A phenylalanine on a strand of the target, a universal stress protein from a Cyclobacteriaceae bacterium, marks the site of interest. It belongs to a hydrophobic patch beside a helix rich in glutamates. The binder is a 112-residue nanobody. All structures and binding outcomes here are computed, and none is measured.

Target sequence: MKAILCAIDLNRASEGVLHAAIELAAEKQTNVIALFAYRLLEHNGEGIAEYRKKTEAAARQEFDELLKRVKADKTGVPVEFITEIGFTADRIDYYVRSNKVSYIVLSRQLAVMMNEQKGLTFTHFINAIKIPVLIVPEEIVETV

Starting nanobody: EVQLVESGGGLVQAGGSLRLSCVASGITLGTNIVAWYRQPPGNERDWVATIFFESLLYADSVKGRFTVSRDNAKNTLYLQMNSLEPEDTATYYCWDNYGLIWGQGTLVTVSS

Predicted starting complex, target first:
Amino acid sequence: MKAILCAIDLNRASEGVLHAAIELAAEKQTNVIALFAYRLLEHNGEGIAEYRKKTEAAARQEFDELLKRVKADKTGVPVEFITEIGFTADRIDYYVRSNKVSYIVLSRQLAVMMNEQKGLTFTHFINAIKIPVLIVPEEIVETV
Amino acid sequence: EVQLVESGGGLVQAGGSLRLSCVASGITLGTNIVAWYRQPPGNERDWVATIFFESLLYADSVKGRFTVSRDNAKNTLYLQMNSLEPEDTATYYCWDNYGLIWGQGTLVTVSS
């Protein structure tokens, strides 16, 4: 059973994204992998381990609060949270090529960020990906 | 085009205070992850503090003495440095995860 990959930032727009991923996973009778990618800067001196530890602990805390807000504990859908070093697009590509995910879910804001951060445009990313991508607009979730 | 400009560095006596500013242009600095790093003379760049979504993260060496904050209306990141020690002498850089860029740096010298 292939999982739903939810590429997530840990902001308010992520409530709608995570909610949509959980609903899709319930429909497909599968689980969610919530992926947060962050960077190690090449100039981190002796503090690399400290930075990683504090960053991953904070990410876990932010995600746990997000998960409570979407009331995921009432759905029966298993949700795994993964923090990984790298660019979000590269980490998504890794999971797609590993053949372990069936859908990608991300916010419009994150899609825009991926388009601007690297030479890999969002259009190029979408053309390379052979599985469905669901983009969740955060403005509709918040303003209505 | 896209720039981060740090300011507020200078010479200060041990025990003193400074407030650093980082003003962004060409991008919106008010992203979810912004940080301060420092490079002591002759050493590699070290992490100082991060605004990580709703969380404030500090290196142990500065915790309790430094405070990171931002003003999104002014597109500016701040670092309030109190109880400065000679070991805080470094060039301080801001970093924006959205733009993947560094500022030019501002020098802080703490004399004993």

Numbering is sequential along each chain and follows no antibody scheme. The phenylalanine is target Phe36, and the binder's CDR2 covers it with Phe52 and Phe53. Binder framework residues Trp47 and Asp60 lie against the target helix at Glu50 and Lys54, while binder Tyr37, Trp95 and Trp102 gather around target Leu41.

## Mutant 1: position 52

With p.Phe52Trp, the binder is predicted to fall far short of the starting design. In CDR2, Phe52 nestles among target Leu10, Phe36, Thr55, Ala58 and Ala59. The mutant yields no reliable model of the complex, but a reasonable inference is that this hollow accommodates a phenyl ring and is too tight for an indole.

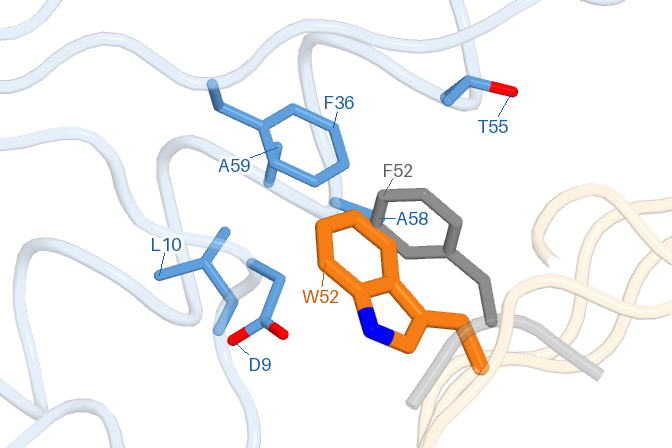
The site of p.Phe52Trp, with the old side chain in gray, the new one in orange, and target residues including Leu10, Phe36 and Ala58 in blue. Throughout, dashed lines are the polar contacts of just the one model drawn; only those that persist from model to model count as bonds in the text.

## Mutant 2: position 58

Under p.Tyr58Arg, predicted affinity holds about steady. This CDR2 residue hydrogen-bonds to target Lys54 through its backbone both before and after, which may be why the side chain matters little. A few contacts shift elsewhere, and the mutation is not kept.

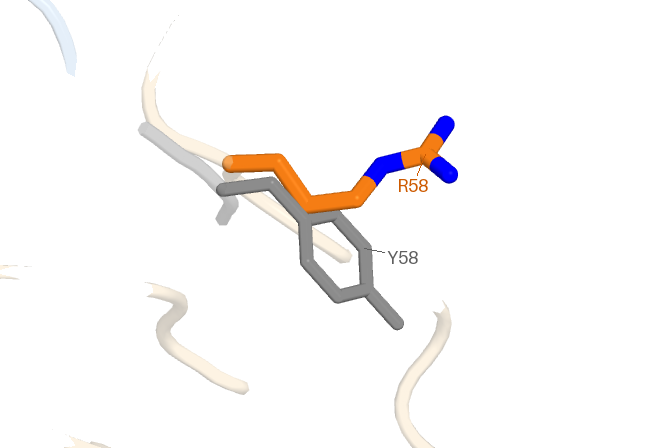
The site of p.Tyr58Arg, with no target residue near enough to be drawn.

## Mutant 3: positions 55 and 95

Together, p.Ser55Arg and p.Trp95Asp are expected to leave affinity roughly intact. In CDR2, Ser55 hydrogen-bonds to target Glu62, whereas arginine forms salt bridges with Glu62 and Glu65 and a hydrogen bond to Gln61. In CDR3, Asp95 trades the tryptophan's packing against target Leu41 for a salt bridge with Arg39. Gains and losses may cancel, and the starting design stays in place.

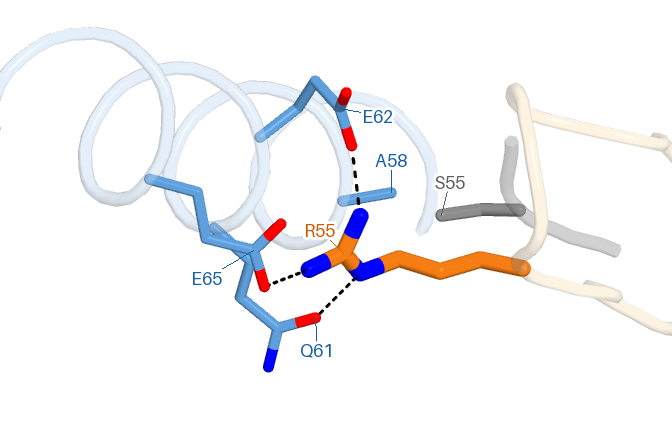
The mutation p.Ser55Arg beside target Ala58, Gln61, Glu62 and Glu65.

## Mutant 4: positions 53 and 97

In the prediction, p.Phe53Val with p.Asn97Lys appears to compromise binding severely. Binder Phe53 rests against target Asp9, Leu10, Asn11 and Phe36, while Asn97 in CDR3 only grazes target Arg39 and Gln117. Valine offers less surface, and lysine brings positive charge near an arginine. The mutant cannot be placed reliably, and either change could be responsible.

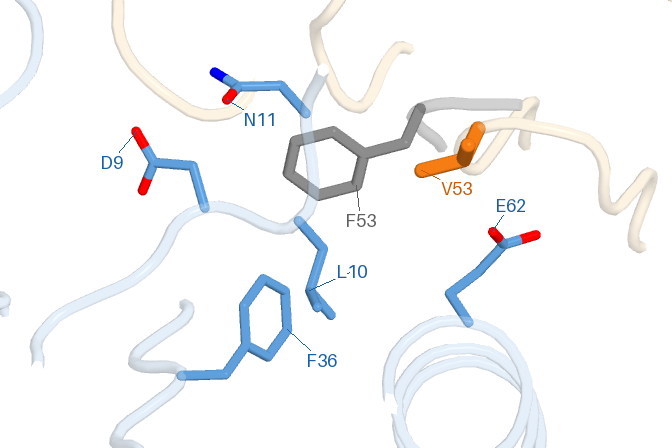
The mutation p.Phe53Val with target Asp9, Leu10, Asn11, Phe36 and Glu62.

## Mutant 5: positions 53 and 97

Given p.Phe53Arg and p.Asn97Thr, modelled binding drops. Arginine puts a charge where a ring lay against target Leu10 and Phe36, and threonine puts a branched side chain near target Arg39. Their contacts are uncertain, so the cause remains open.

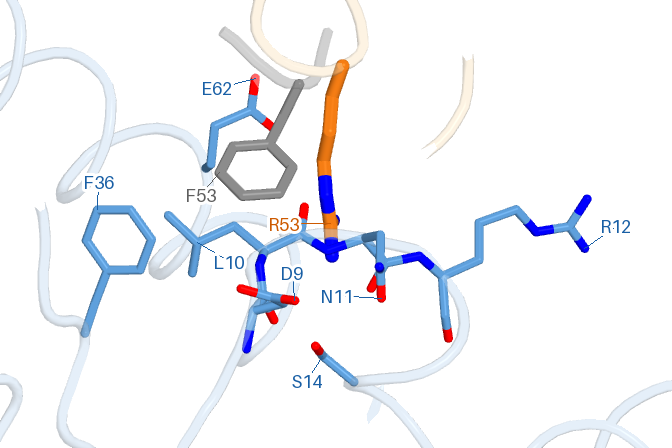
The mutation p.Phe53Arg, overlaid on the earlier pose, near target Asp9, Arg12, Phe36 and Glu62.

## Mutant 6: position 50

The mutation p.Thr50Val is predicted to render the binder far less potent. Thr50 in CDR2 only brushes target Tyr51, so its contacts do not explain the loss. Valine has nearly the same shape but lacks the hydroxyl, which might help to organize the nanobody itself.

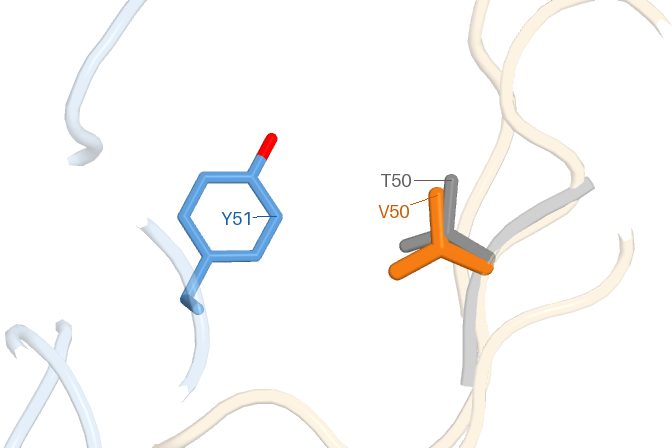
The mutation p.Thr50Val, overlaid on the earlier pose, beside target Tyr51.

## Mutant 7: positions 53 and 57

The pair p.Phe53Leu and p.Leu57Glu is predicted to underperform the best design so far by a wide margin. Leucine keeps position 53 hydrophobic but removes its ring from target Phe36 and the adjoining loop. Glutamate replaces a CDR2 leucine lying on target Ala58, along the acidic helix. Charge repulsion is plausible, though no dependable structure or single mutant tests it.

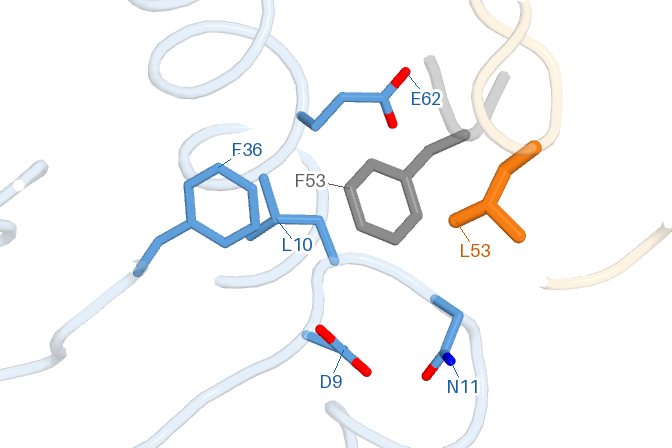
The mutation p.Phe53Leu, overlaid on the earlier pose, with target Asp9, Leu10, Asn11, Phe36 and Glu62.

## Mutant 8: positions 50 and 55

Under p.Thr50Val and p.Ser55Asn, computed affinity goes down sharply. Whether asparagine preserves the serine's hydrogen bonding to target Glu62 is unclear, because the binding mode is unresolved. The change near target Tyr51, p.Thr50Val, is very costly alone, so this pair says little about Asn55.

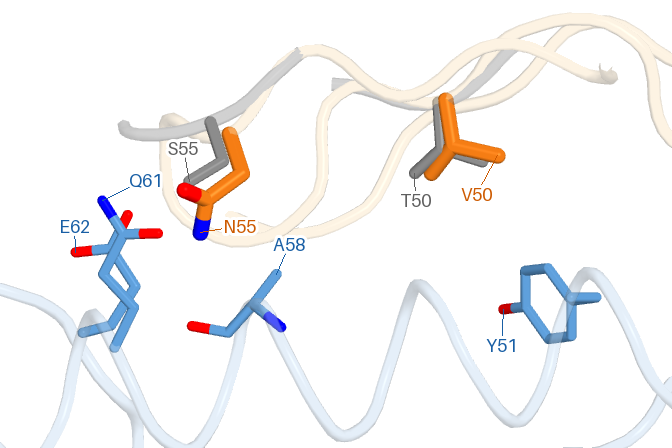
The mutations p.Ser55Asn and p.Thr50Val, overlaid on the earlier pose, with target Tyr51, Ala58, Gln61 and Glu62.

## Mutant 9: positions 33 and 97

Combining p.Ile33Met and p.Asn97Ser is expected to lower affinity greatly. Ile33 in CDR1 makes only glancing contact with target Phe36, as Asn97 does with target Arg39 and Gln117. Such light contacts do not account for the result, and the mutant has no trustworthy pose to inspect.

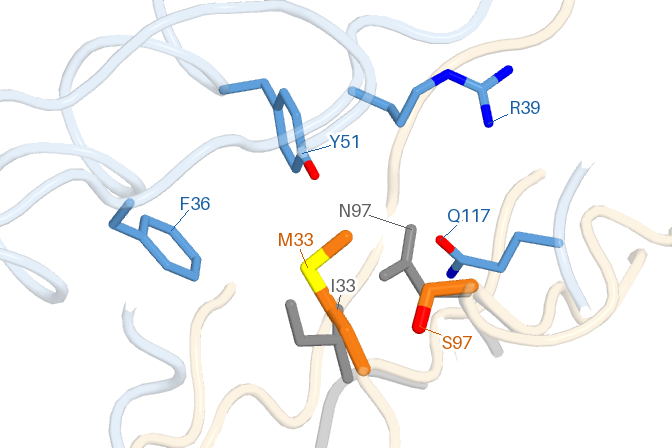
The mutations p.Ile33Met and p.Asn97Ser, overlaid on the earlier pose, with target Phe36, Arg39, Tyr51 and Gln117.

## Mutant 10: position 55

As modelled, p.Ser55Phe appears to compromise binding badly. Phenylalanine cannot replace the hydrogen bond from the serine hydroxyl to target Glu62. Its placement is uncertain, but a bulky nonpolar ring probably makes a poor neighbour for that carboxylate.

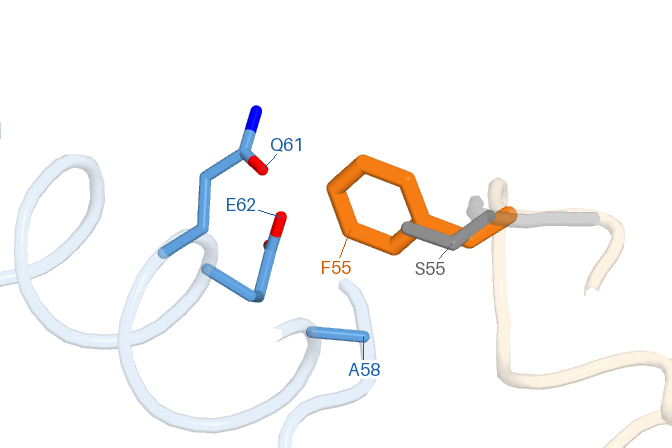
The mutation p.Ser55Phe beside target Ala58, Gln61 and Glu62.

## Mutant 11: position 55

Given p.Ser55Arg alone, predicted binding rises, making this the best design so far. In place of the serine's hydrogen bonds, arginine stretches along target Ala58, Gln61 and Glu62 and forms salt bridges with Glu62 and Glu65. A long, positive side chain seems well matched to this acidic surface. Elsewhere, binder Asp46 gains contact with the target at Gly45 and Gly47, while binder Glu54 loses its backbone hydrogen bond to Glu62.

Comparison with mutant 3 suggests that p.Trp95Asp cancels the arginine's benefit. Lost packing on target Leu41 is an incomplete explanation, since Trp95 loses that contact here too.

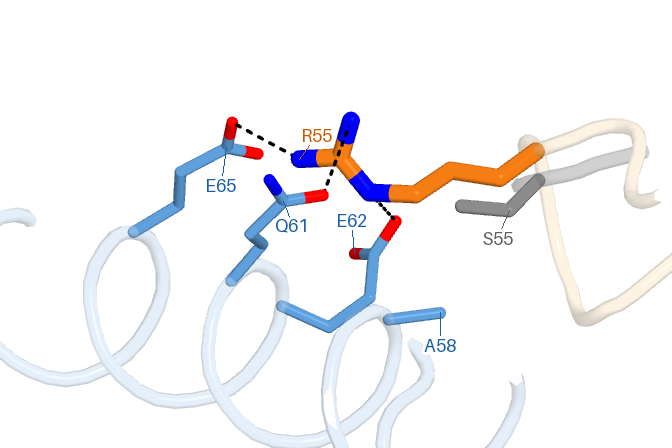
The mutation p.Ser55Arg with target Ala58, Gln61, Glu62 and Glu65.

## Mutant 12: positions 97 and 98

Adding p.Asn97Tyr and p.Tyr98His is predicted to render the Arg55 binder much less potent. Before the change, Tyr98 in CDR3 hydrogen-bonds to target Asp9 and leans on Met113, while Asn97 just reaches target Arg39. Histidine offers less hydrophobic surface, and tyrosine at 97 may crowd the loop. No reliable pose emerges, and the two effects cannot be separated.

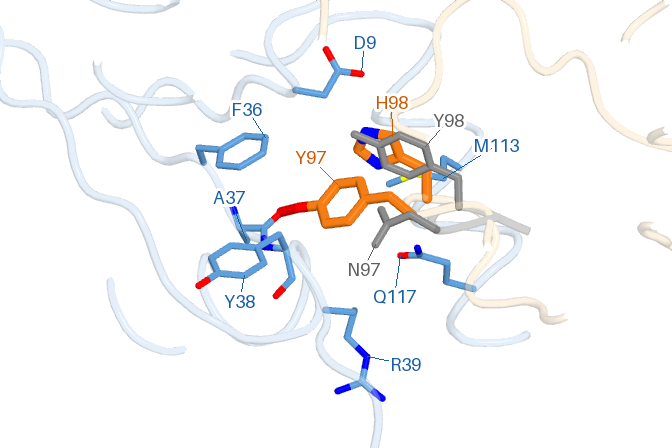
The mutations p.Tyr98His and p.Asn97Tyr among target residues including Asp9, Phe36, Arg39 and Met113.

## Mutant 13: positions 53 and 98

With p.Phe53Val and p.Tyr98Trp, the binder is predicted to outperform the best design so far, and both mutations join Arg55. Val53 gives up the phenylalanine's contacts around target Leu10 and Phe36 and touches Glu62 instead. Trp98 loses the hydrogen bond to target Asp9 but spreads over Leu110, Met113 and Gln117. Binder Asn97 also settles against target Arg39.

The broader ring plausibly suits this largely hydrophobic surface, although neither mutation is tested alone. Valine at 53 also occurs in mutant 4, so that loss probably depends on Lys97 or on the different background.

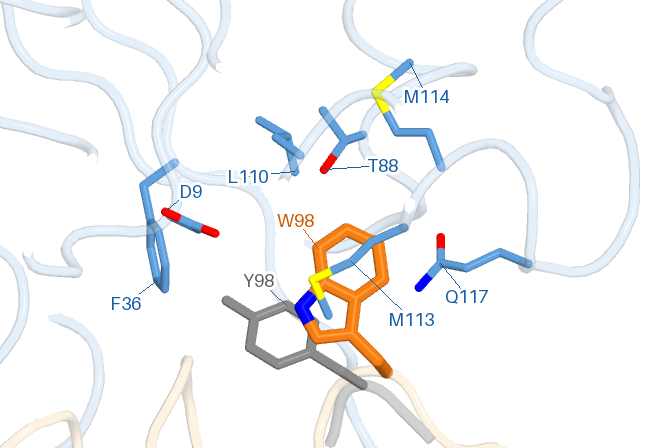
The mutation p.Tyr98Trp among target residues including Asp9, Leu110, Met113 and Gln117.

## Mutant 14: positions 32 and 59

Under p.Asn32Arg and p.Ala59Arg, computed affinity goes up, and both are carried forward. Asn32 in CDR1 scarcely meets target Asp9 and Phe36, whereas Arg32 forms a salt bridge with target Glu116. Ala59 in CDR2 skims target Glu50 and Lys54, whereas Arg59 pairs with Glu50. Arg59 may also offset the repulsion between that glutamate and binder Asp60. Both changes offer complementary charge, but the credit belongs to the pair.

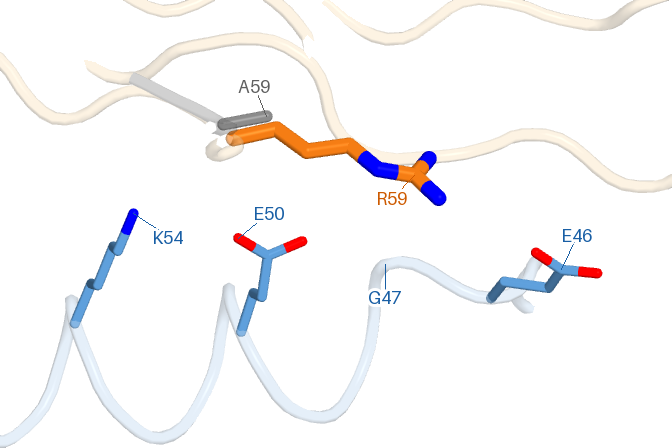
The mutation p.Ala59Arg with target Glu46, Gly47, Glu50 and Lys54.

## Mutant 15: position 98

The mutation p.Trp98Ser is expected to lower affinity steeply, and it is not kept. In the best design so far, Trp98 lies against target Asp9 and Met113. Serine is probably too small to cover that surface, and the mutant has no well-defined binding mode. This single change supports a need for bulk at position 98.

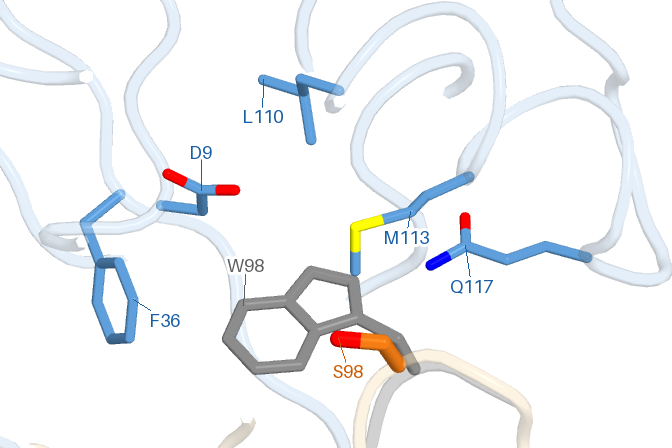
The mutation p.Trp98Ser, overlaid on the earlier pose, with target Asp9, Phe36, Leu110, Met113 and Gln117.

## What the predictions favor

The best design overall is mutant 14, carrying p.Asn32Arg, p.Phe53Val, p.Ser55Arg, p.Ala59Arg and p.Tyr98Trp. It is predicted to bind far better than the starting nanobody, with a confidently modelled interface.

Final nanobody: EVQLVESGGGLVQAGGSLRLSCVASGITLGTRIVAWYRQPPGNERDWVATIFVERLLYRDSVKGRFTVSRDNAKNTLYLQMNSLEPEDTATYYCWDNWGLIWGQGTLVTVSS

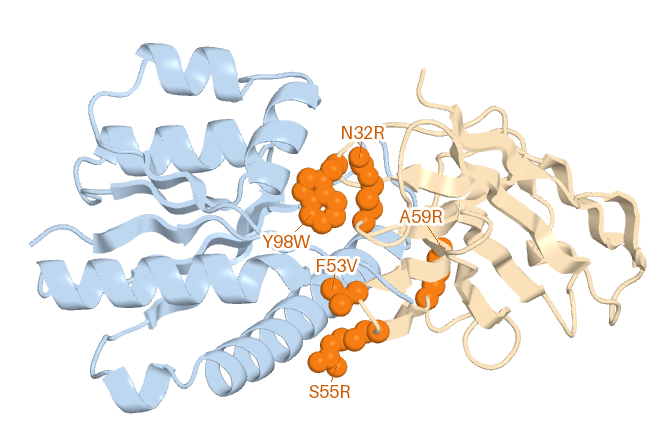
The whole final complex, with the target in pale blue, the binder in pale orange, and side chains that differ from the start as orange spheres.

The predictions favor a closely fitted hydrophobic centre. Binder position 52 prefers phenylalanine to tryptophan in the hollow by target Leu10 and Phe36, and position 98 suits a large aromatic against target Met113. Binder Trp47 covers the target helix at Tyr51, and binder Tyr37, Trp95 and Trp102 surround target Leu41, though the framework positions are untested. Position 53 can be as small as valine, at least alongside Arg55 and Trp98.

Around that centre, they favor long, positive side chains that reach the target's glutamates. The clearest case is binder Arg55 facing Glu62 and Glu65, with joint support for Arg32 facing Glu116 and Arg59 facing Glu50. Arginine at binder position 58, which makes its contact through the backbone, brings no clear gain.

In the binder, they argue against phenylalanine at 55, serine at 98, valine in place of Thr50 and probably aspartate at 95. Changes to Ile33, Leu57 and Asn97 also call for caution: every mutant that alters one is predicted to bind worse, although each carries a second mutation.